# Sequence Determinants of a Minibinder Interface on an Acylphosphatase

The target was an acylphosphatase from Pasteurellaceae, a member of a family of small enzymes that hydrolyse acyl phosphates. The sequence used may be one domain of the full protein.

Target sequence: MTKQFFIYGRVQGVGFRYFTWKEAKKLGIKGFVRNRDDGSVEAIAQGSEEQLESFEQWLRLGPVTANVERVIVNAHKEISDEDFSVIRD

The binder was a helical minibinder of 94 residues.

Starting binder sequence: EEESEEELEREMERLLAEMFERYDDEVVEEFIDLAIDVMEEMEDFDFEDEEEREEKAEEKAKELIKQFSKHYDIDPEEFMRLLRLMLKEDALLQ

Here is the predicted structure of the unmutated complex.
Amino acid sequence: MTKQFFIYGRVQGVGFRYFTWKEAKKLGIKGFVRNRDDGSVEAIAQGSEEQLESFEQWLRLGPVTANVERVIVNAHKEISDEDFSVIRD
Amino acid sequence: EEESEEELEREMERLLAEMFERYDDEVVEEFIDLAIDVMEEMEDFDFEDEEEREEKAEEKAKELIKQFSKHYDIDPEEFMRLLRLMLKEDALLQ
């Protein structure tokens, strides 16, 4: 199962991608996280339904350094990533 | 085990919050990106024991701080403390 997440709020410049990377590794999720030009964060995550539900719940709370205001969730095509990566730029 | 991970994460979050107040966001974010590179490199090594892993982690941490300090006016002890926390937590996730 693969989902796309768009995370809005004060979510860039606060370490959000790092904490997302840690949580994805803890859950066993594959994919990536990146900053978008509009100030939001995008994550593509592949895992079991249970893994993705836990991931979404975490994303809606975020780390203490961030303020997550909204998360948009979409279905996404399967990815070939073997791990979870933080994308620069 | 879980308590240890929670304690490390809480300490890391506290330290990061202080660093984001003290330094430009760009500086802290760049450091974190470089620290992730170190953690990913560590995952590629096949260590014989925990002592070997800790020695390699300390070596990479010192080099990162040395290089980063050439580019930014930082407190190397504070950044080293953060990096040691990150590497310790990453080892627990392995």

The site on the target combined three kinds of surface. The loop Gly13-Val14-Gly15 exposed backbone groups beside Arg17. Tyr18, Phe19 and Trp21 offered aromatic surface, and Lys22, Lys25, Lys26 and Arg88 made the surroundings strongly positive.

The starting binder met this site mainly with its first two helices. On helix 1, Met12 lay against Tyr18, Glu13 against Phe19 and Val64, Leu16 against Phe19, and Phe20 against the glycine-containing loop. On helix 2, the side chain of Glu29 hydrogen-bonded to the loop backbone and formed a salt bridge with Arg17. Asp33 also paired with Arg17, while Asp37 paired with Arg88 and Glu43 with Lys25. Ile32, Ile36 and Met39 covered the aromatic residues. Helix 4 added Met86 against Tyr18, and Glu89 and Asp90 paired with Lys22 and Lys25.

All structures and outcomes here were computed, not measured: each effect on binding was inferred from how a structure prediction model scored the interface. Whether any of these designs binds in reality is unknown. Each round began from the reference, the best design so far, and replacements were carried forward only when the result ranked better.

## Round 1: Glu13Ile

Replacing Glu13 with isoleucine on helix 1 ranked worse than the reference, so glutamate was kept. Both side chains packed against the target's Phe19 and Val64, and the binder's Glu9 even gained a salt bridge with Lys22. The listed contacts therefore did not explain the predicted loss. Greasy surface nearby was evidently not enough to make a greasy residue preferable here.

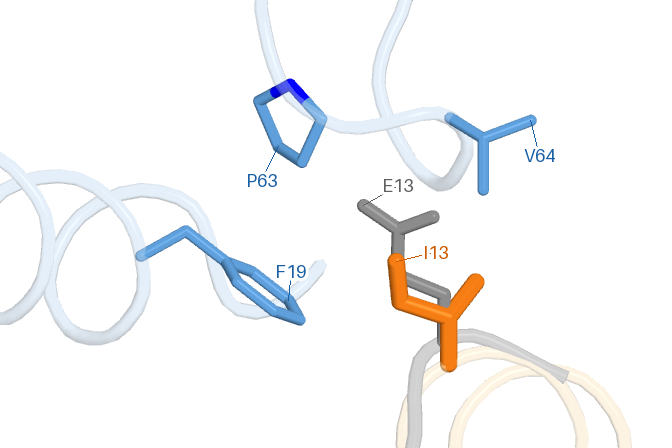
Close-up of Glu13Ile beside target residues Phe19, Pro63 and Val64, with the old side chain in gray, the new one in orange and the target's residues in blue. These views use one predicted model apiece and draw its polar contacts as dashes; only those that persist from model to model count as bonds in the text.

## Round 2: Glu29Leu

Exchanging Glu29 for leucine on helix 2 was predicted to impair binding severely, and the reference stood. Glu29 had hydrogen-bonded to the backbone of Gly13, Val14 and Gly15 and paired with Arg17. The model did not settle on a reliable placement for Leu29, so its new contacts could not be read. A likely reason for the drop is that leucine has no charge or polar group with which to replace those interactions.

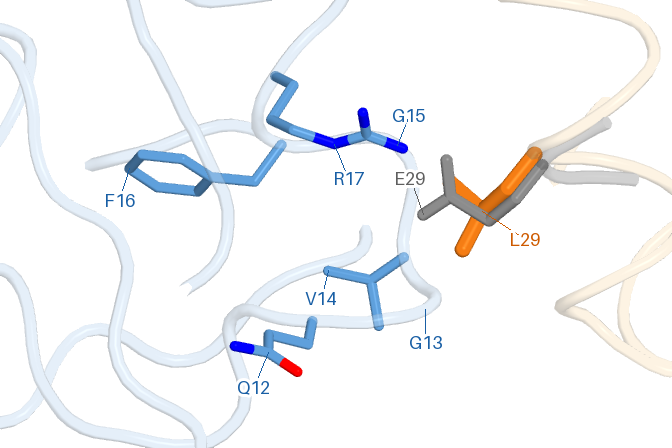
Close-up of Glu29Leu, laid onto the earlier design's pose, with target residues Gln12 to Arg17.

## Round 3: Asp90His

With histidine in place of Asp90 on helix 4, the design ranked better and became the new reference. Asp90 had formed a salt bridge with the target's Lys25; His90 instead packed against Trp21. The aromatic ring of histidine probably suited the tryptophan surface well enough to outweigh the lost charge pair, particularly as Glu43 still paired with Lys25.

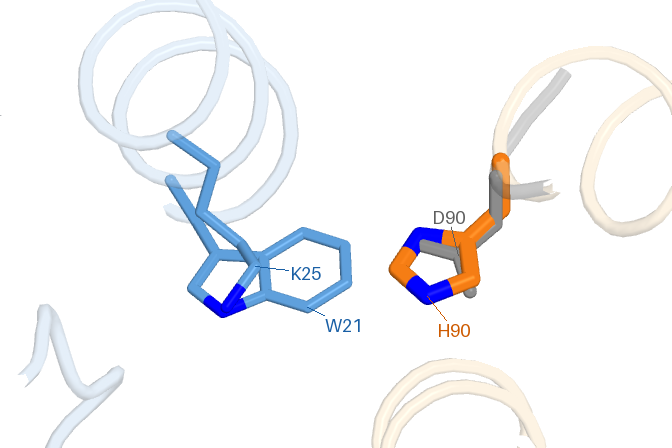
Close-up of Asp90His with target residues Trp21 and Lys25.

## Round 4: Glu40Gln

The replacement of Glu40 by glutamine, a neutral side chain of nearly the same size, ranked worse and was not adopted. Residue 40, on helix 2, sat at the margin of the interface, and both versions made only slight contact with the target's Trp21. The contacts gave no explanation for the predicted loss.

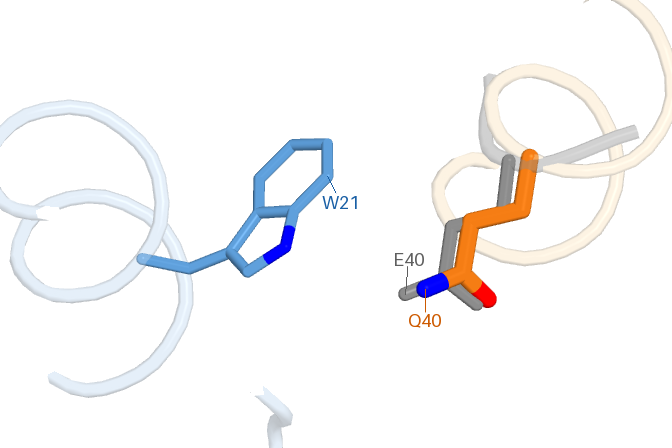
Close-up of Glu40Gln with target residue Trp21.

## Round 5: Glu13Asp and Glu89Leu

Shortening Glu13 to aspartate while changing Glu89 to leucine made the modelled interface deteriorate, and the reference was retained. Asp13 still packed against Phe19 and Val64. On helix 4, Glu89 had packed against Lys22 and formed a salt bridge with it, whereas Leu89 held no steady contact with the target. The loss of that charge pair may have contributed, but the two effects could not be separated.

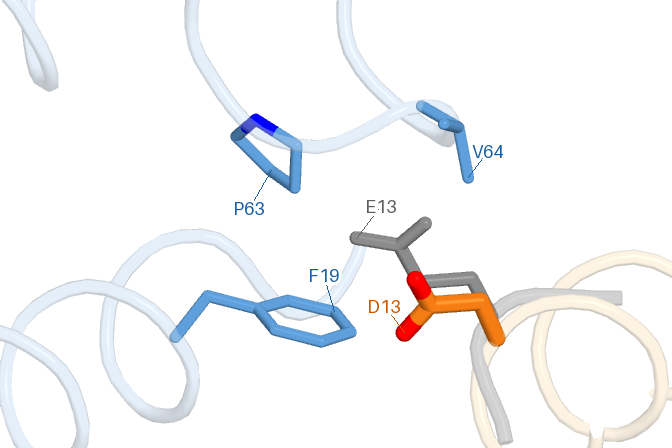
Close-up of Glu13Asp with target residues Phe19, Pro63 and Val64.

## Round 6: Glu13Asp and Asp25Lys

This round combined Glu13Asp with a charge reversal, Asp25Lys, at the helix 2 position facing the loop. The pair ranked far worse, leaving the reference unchanged. Asp13 again kept its contacts with Phe19 and Val64, and Lys25 of the binder still packed against the target's Gly13. However, the nearby Glu29 lost its hydrogen bond to the backbone of Gly13. The new positive charge may have disturbed that acidic contact, although neither replacement was tested alone.

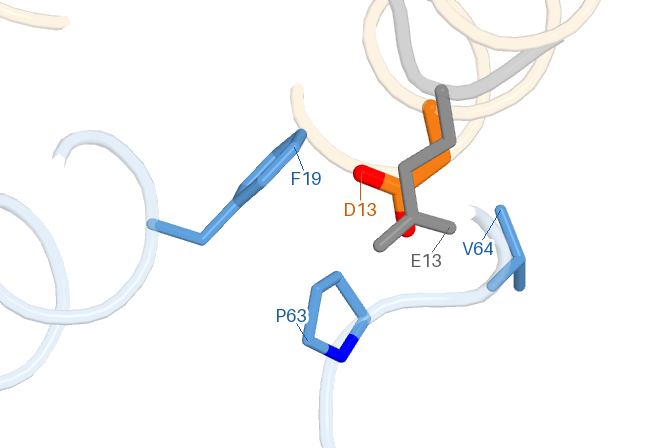
Close-up of Glu13Asp with target residues Phe19, Pro63 and Val64.

## Round 7: Leu93Met

Swapping Leu93 for methionine near the end of helix 4 left the predicted ranking essentially unchanged, and leucine stayed in the reference. Leu93 had packed against the target's Lys26; Met93 reached both Lys22 and Lys26, and Leu16 of the binder gained contact with Tyr18. These additions brought no clear predicted benefit, perhaps because one hydrophobic side chain had simply replaced another.

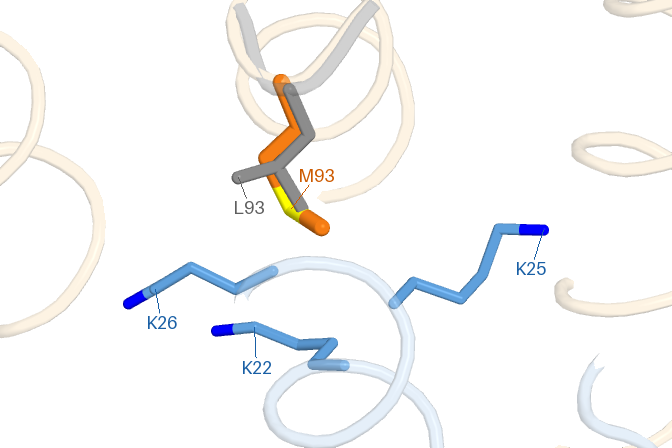
Close-up of Leu93Met with target residues Lys22, Lys25 and Lys26.

## Round 8: Leu16Trp

Enlarging Leu16 to tryptophan on helix 1 produced no appreciable change in predicted binding, so it was not carried forward. Leu16 had packed against the target's Phe19, and Trp16 covered both Tyr18 and Phe19. Elsewhere, Met12 lost its contact with Tyr18, Glu13 its contact with Phe19, and Asp33 its salt bridge with Arg17. The larger aromatic surface was probably offset by these losses.

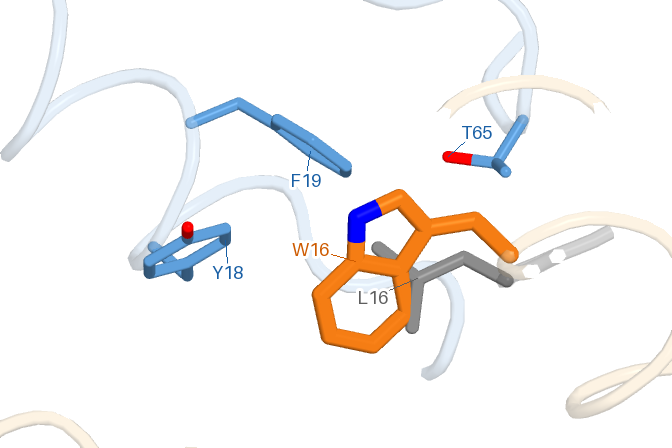
Close-up of Leu16Trp with target residues Tyr18, Phe19 and Thr65.

## Round 9: Glu29Val

Valine at position 29 was predicted to diminish binding greatly, and Glu29 remained in the reference. The residue it replaced had supplied hydrogen bonds to the backbone of the Gly13-Val14-Gly15 loop and a salt bridge with Arg17. Val29 had no dependable modelled position. Like leucine, valine is uncharged and nonpolar, which plausibly accounts for the large loss.

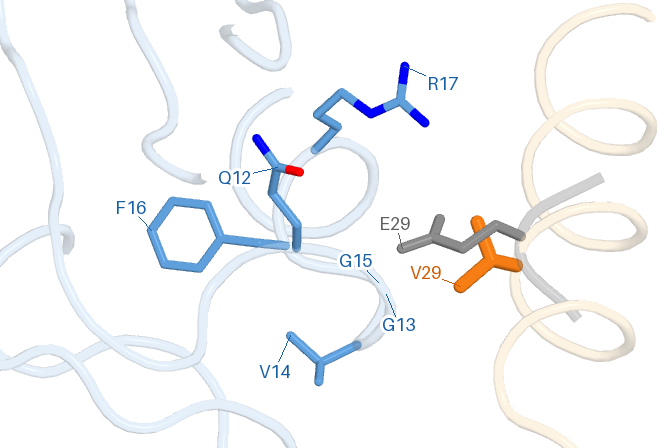
Close-up of Glu29Val with target residues Gln12 to Arg17.

## Round 10: Ile32Val and Glu40Met

Two helix 2 replacements, Ile32Val and Glu40Met, together ranked worse and were set aside. Val32 kept the packing of Ile32 against the target's Tyr18, while Met40 packed more fully against Trp21 than Glu40 had. The added contact did not translate into a predicted gain. Valine's smaller size may have weakened the fit at Tyr18, but the pair does not show which replacement was responsible.

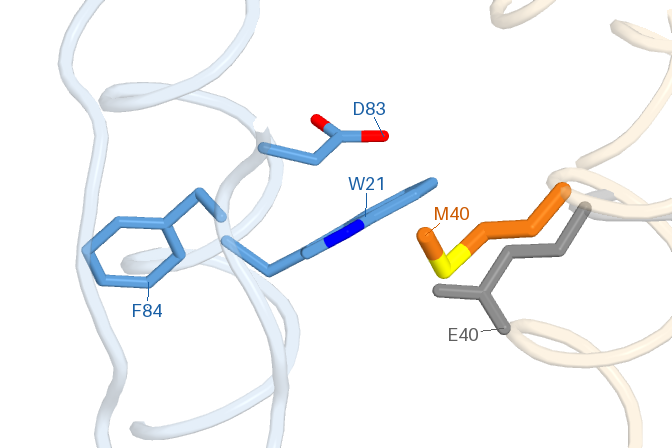
Close-up of Glu40Met with target residues Trp21, Asp83 and Phe84.

## Round 11: Asp33Ser

Serine in place of Asp33 on helix 2 ranked far worse, and the reference was kept. Asp33 had paired with the target's Arg17 and packed against Arg88. With Ser33, both contacts disappeared, leaving a hydrogen bond from the binder's backbone to Arg88. The likely cause is charge: serine is polar but neutral, and cannot form a salt bridge with arginine.

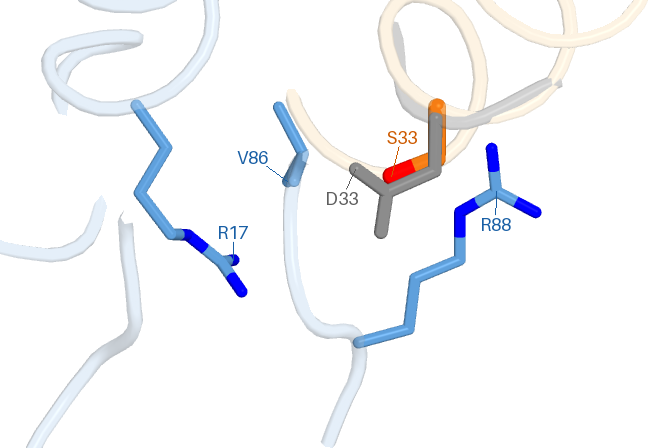
Close-up of Asp33Ser with target residues Arg17, Val86 and Arg88.

## Round 12: Met12Ala

Trimming Met12 to alanine on helix 1 was predicted to improve binding, and the alanine version became the new reference. Met12 had packed against the target's Tyr18 and Lys22, whereas Ala12 made no steady contact. Around it, Glu9 gained a salt bridge with Lys26, Glu13 a hydrogen bond to the backbone of Val64, and Leu16 packing against Tyr18, although Asp33 lost its salt bridge with Arg17. The smaller side chain may have left room for its neighbours to engage the target.

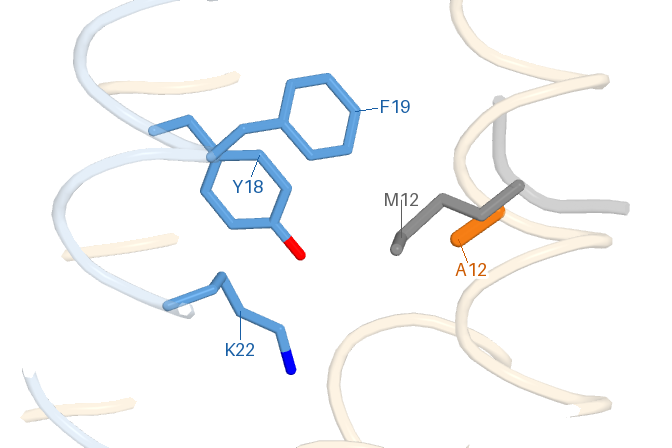
Close-up of Met12Ala with target residues Tyr18, Phe19 and Lys22.

## Round 13: Ile32Leu and Asp44Lys

The joint replacements Ile32Leu and Asp44Lys, both on helix 2, ranked better, and both entered the reference. Leu32 packed against the target's Tyr18 as Ile32 had, and neither Asp44 nor Lys44 made steady contact with the target. Glu40 gained a hydrogen bond to Trp21, while Leu16 lost its contact with Tyr18. Leucine's different shape may have suited Tyr18, but the improvement cannot be assigned to either replacement alone.

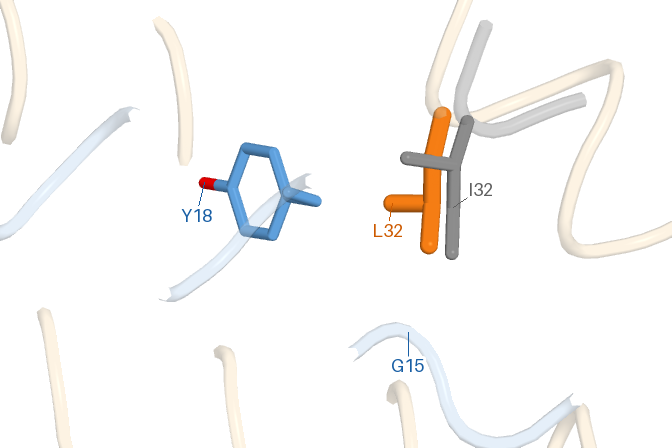
Close-up of Ile32Leu with target residues Gly15 and Tyr18.

## Round 14: Phe20Asn and Glu29Leu

Combining Phe20Asn on helix 1 with Glu29Leu on helix 2 sharply worsened the predicted interface, and neither was retained. Phe20 had packed against Gly13, Val14 and Gly15, the same loop whose backbone Glu29 held. Neither new side chain was placed reliably. Because Glu29Leu alone had already ranked far worse, losing the acidic group probably mattered again; any separate cost of Phe20Asn remained unresolved.

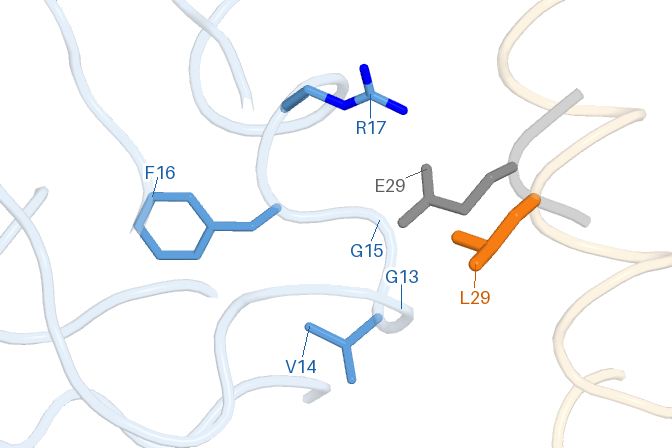
Close-up of Glu29Leu with target residues Gly13 to Arg17.

## Round 15: Glu29Gln and Glu43Tyr

Glutamine at position 29, paired with tyrosine at position 43, was predicted to impair binding strongly, so the reference did not change. Gln29 packed against the target's Arg17 but lost the salt bridge and the hydrogen bonds to the loop backbone. Tyr43 lost the salt bridge of Glu43 with Lys25 and made no steady contact. In addition, Glu9 lost its pairing with Lys22, and Glu40 lay close to the like-charged Asp83, while His90 gained a hydrogen bond to Lys22. Removing two negative charges from a positive site probably contributed, though their shares are unknown.

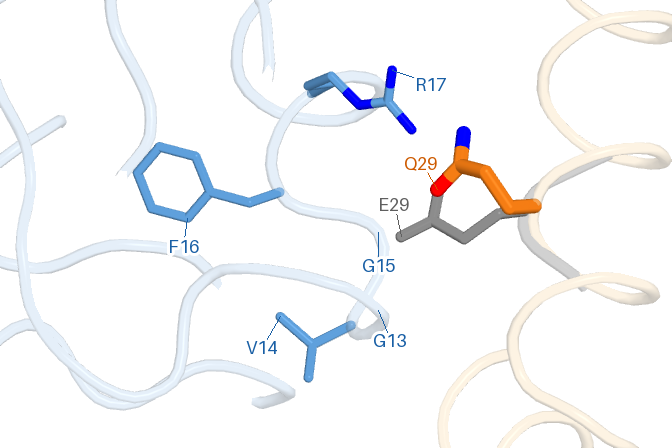
Close-up of Glu29Gln with target residues Gly13 to Arg17.

## Round 16: Glu89Arg

Reversing the charge at position 89 on helix 4, from glutamate to arginine, ranked worse and was not carried forward. Glu89 had packed against the target's Lys22 and paired with it. Arg89 still packed there, but now placed two positive charges close together, and Glu9 lost its salt bridge with Lys26. Repulsion in place of attraction is the probable reason.

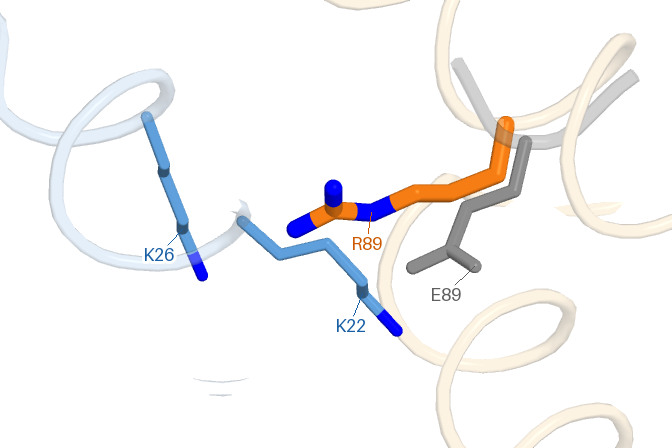
Close-up of Glu89Arg with target residues Lys22 and Lys26.

## Round 17: Glu9Asp

Shortening Glu9 to aspartate on helix 1 left predicted binding about level with the reference, which therefore kept glutamate. Glu9 had paired with both Lys22 and Lys26 of the target; Asp9 kept only Lys22, and Asp33 lost its salt bridge with Arg88. The retained negative charge may explain why the shorter side chain was tolerated despite these losses.

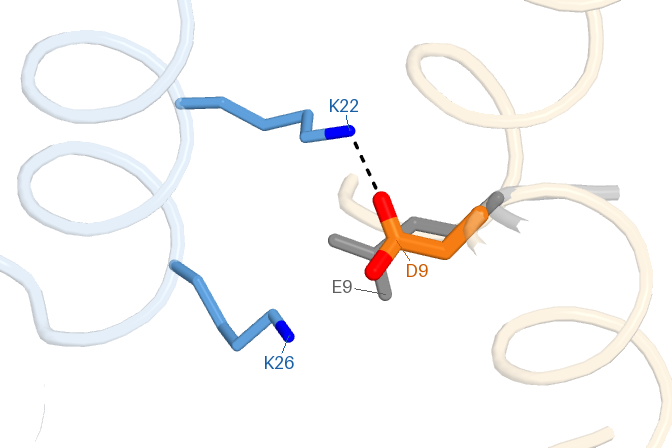
Close-up of Glu9Asp with target residues Lys22 and Lys26.

## The Final Design

The best design overall was the reference established in round 13. It carried Met12Ala, Ile32Leu, Asp44Lys and Asp90His, and ranked far better than the starting binder, with a confidently predicted interface.

Final binder sequence: EEESEEELEREAERLLAEMFERYDDEVVEEFLDLAIDVMEEMEKFDFEDEEEREEKAEEKAKELIKQFSKHYDIDPEEFMRLLRLMLKEHALLQ

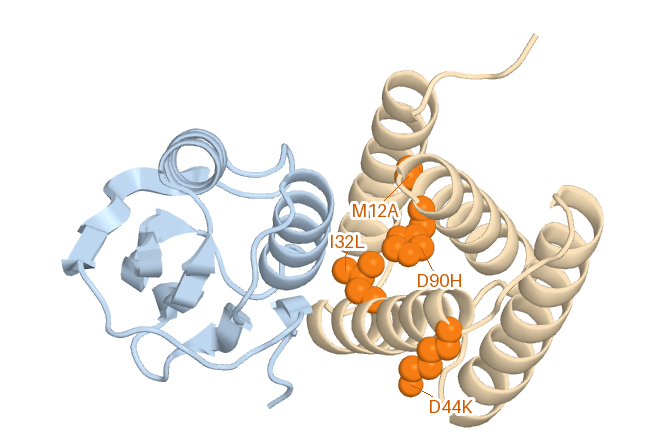
The whole final complex, with the target in pale blue, the binder in pale orange and the side chains that differ from the start shown as orange spheres.

## What This Target Wants from a Binder

The predictions favored, above all, an acidic anchor at the glycine-containing loop. Glutamate at position 29 joined the loop backbone to Arg17, and leucine or valine alone ranked far worse. Glutamine also failed to preserve these contacts, though it was tested only alongside Glu43Tyr. Aspartate at position 33 served the neighbouring arginines, and neutral serine was a poor substitute.

Around the lysines, negative charge was generally favored. Position 89 called for glutamate facing Lys22, and arginine there ranked worse. Position 9 accepted either acid. Glutamate at position 43 paired with Lys25, but its replacement was never isolated. Negative charge was not required everywhere, however: at position 90, histidine against Trp21 ranked better than aspartate paired with Lys25.

The aromatic surface favored well-fitted side chains over merely larger ones. Leucine at position 32 was part of an improved pair, and positions 16 and 93 tolerated the hydrophobic changes tried. Alanine at position 12 ranked better than methionine despite touching less of the target. Phe20, Ile36, Met39 and Met86 also covered this surface or the loop, but no round tested any of them alone.

The predictions advised against removing the acids at positions 29 and 33, placing positive charge beside Lys22, and adding hydrophobic bulk merely to gain contact. Glutamate was also preferable to isoleucine at position 13 and to glutamine at position 40, for reasons the contacts did not reveal. Lysine at position 25, facing the loop, remained a suspected liability, since it was tested only together with Glu13Asp.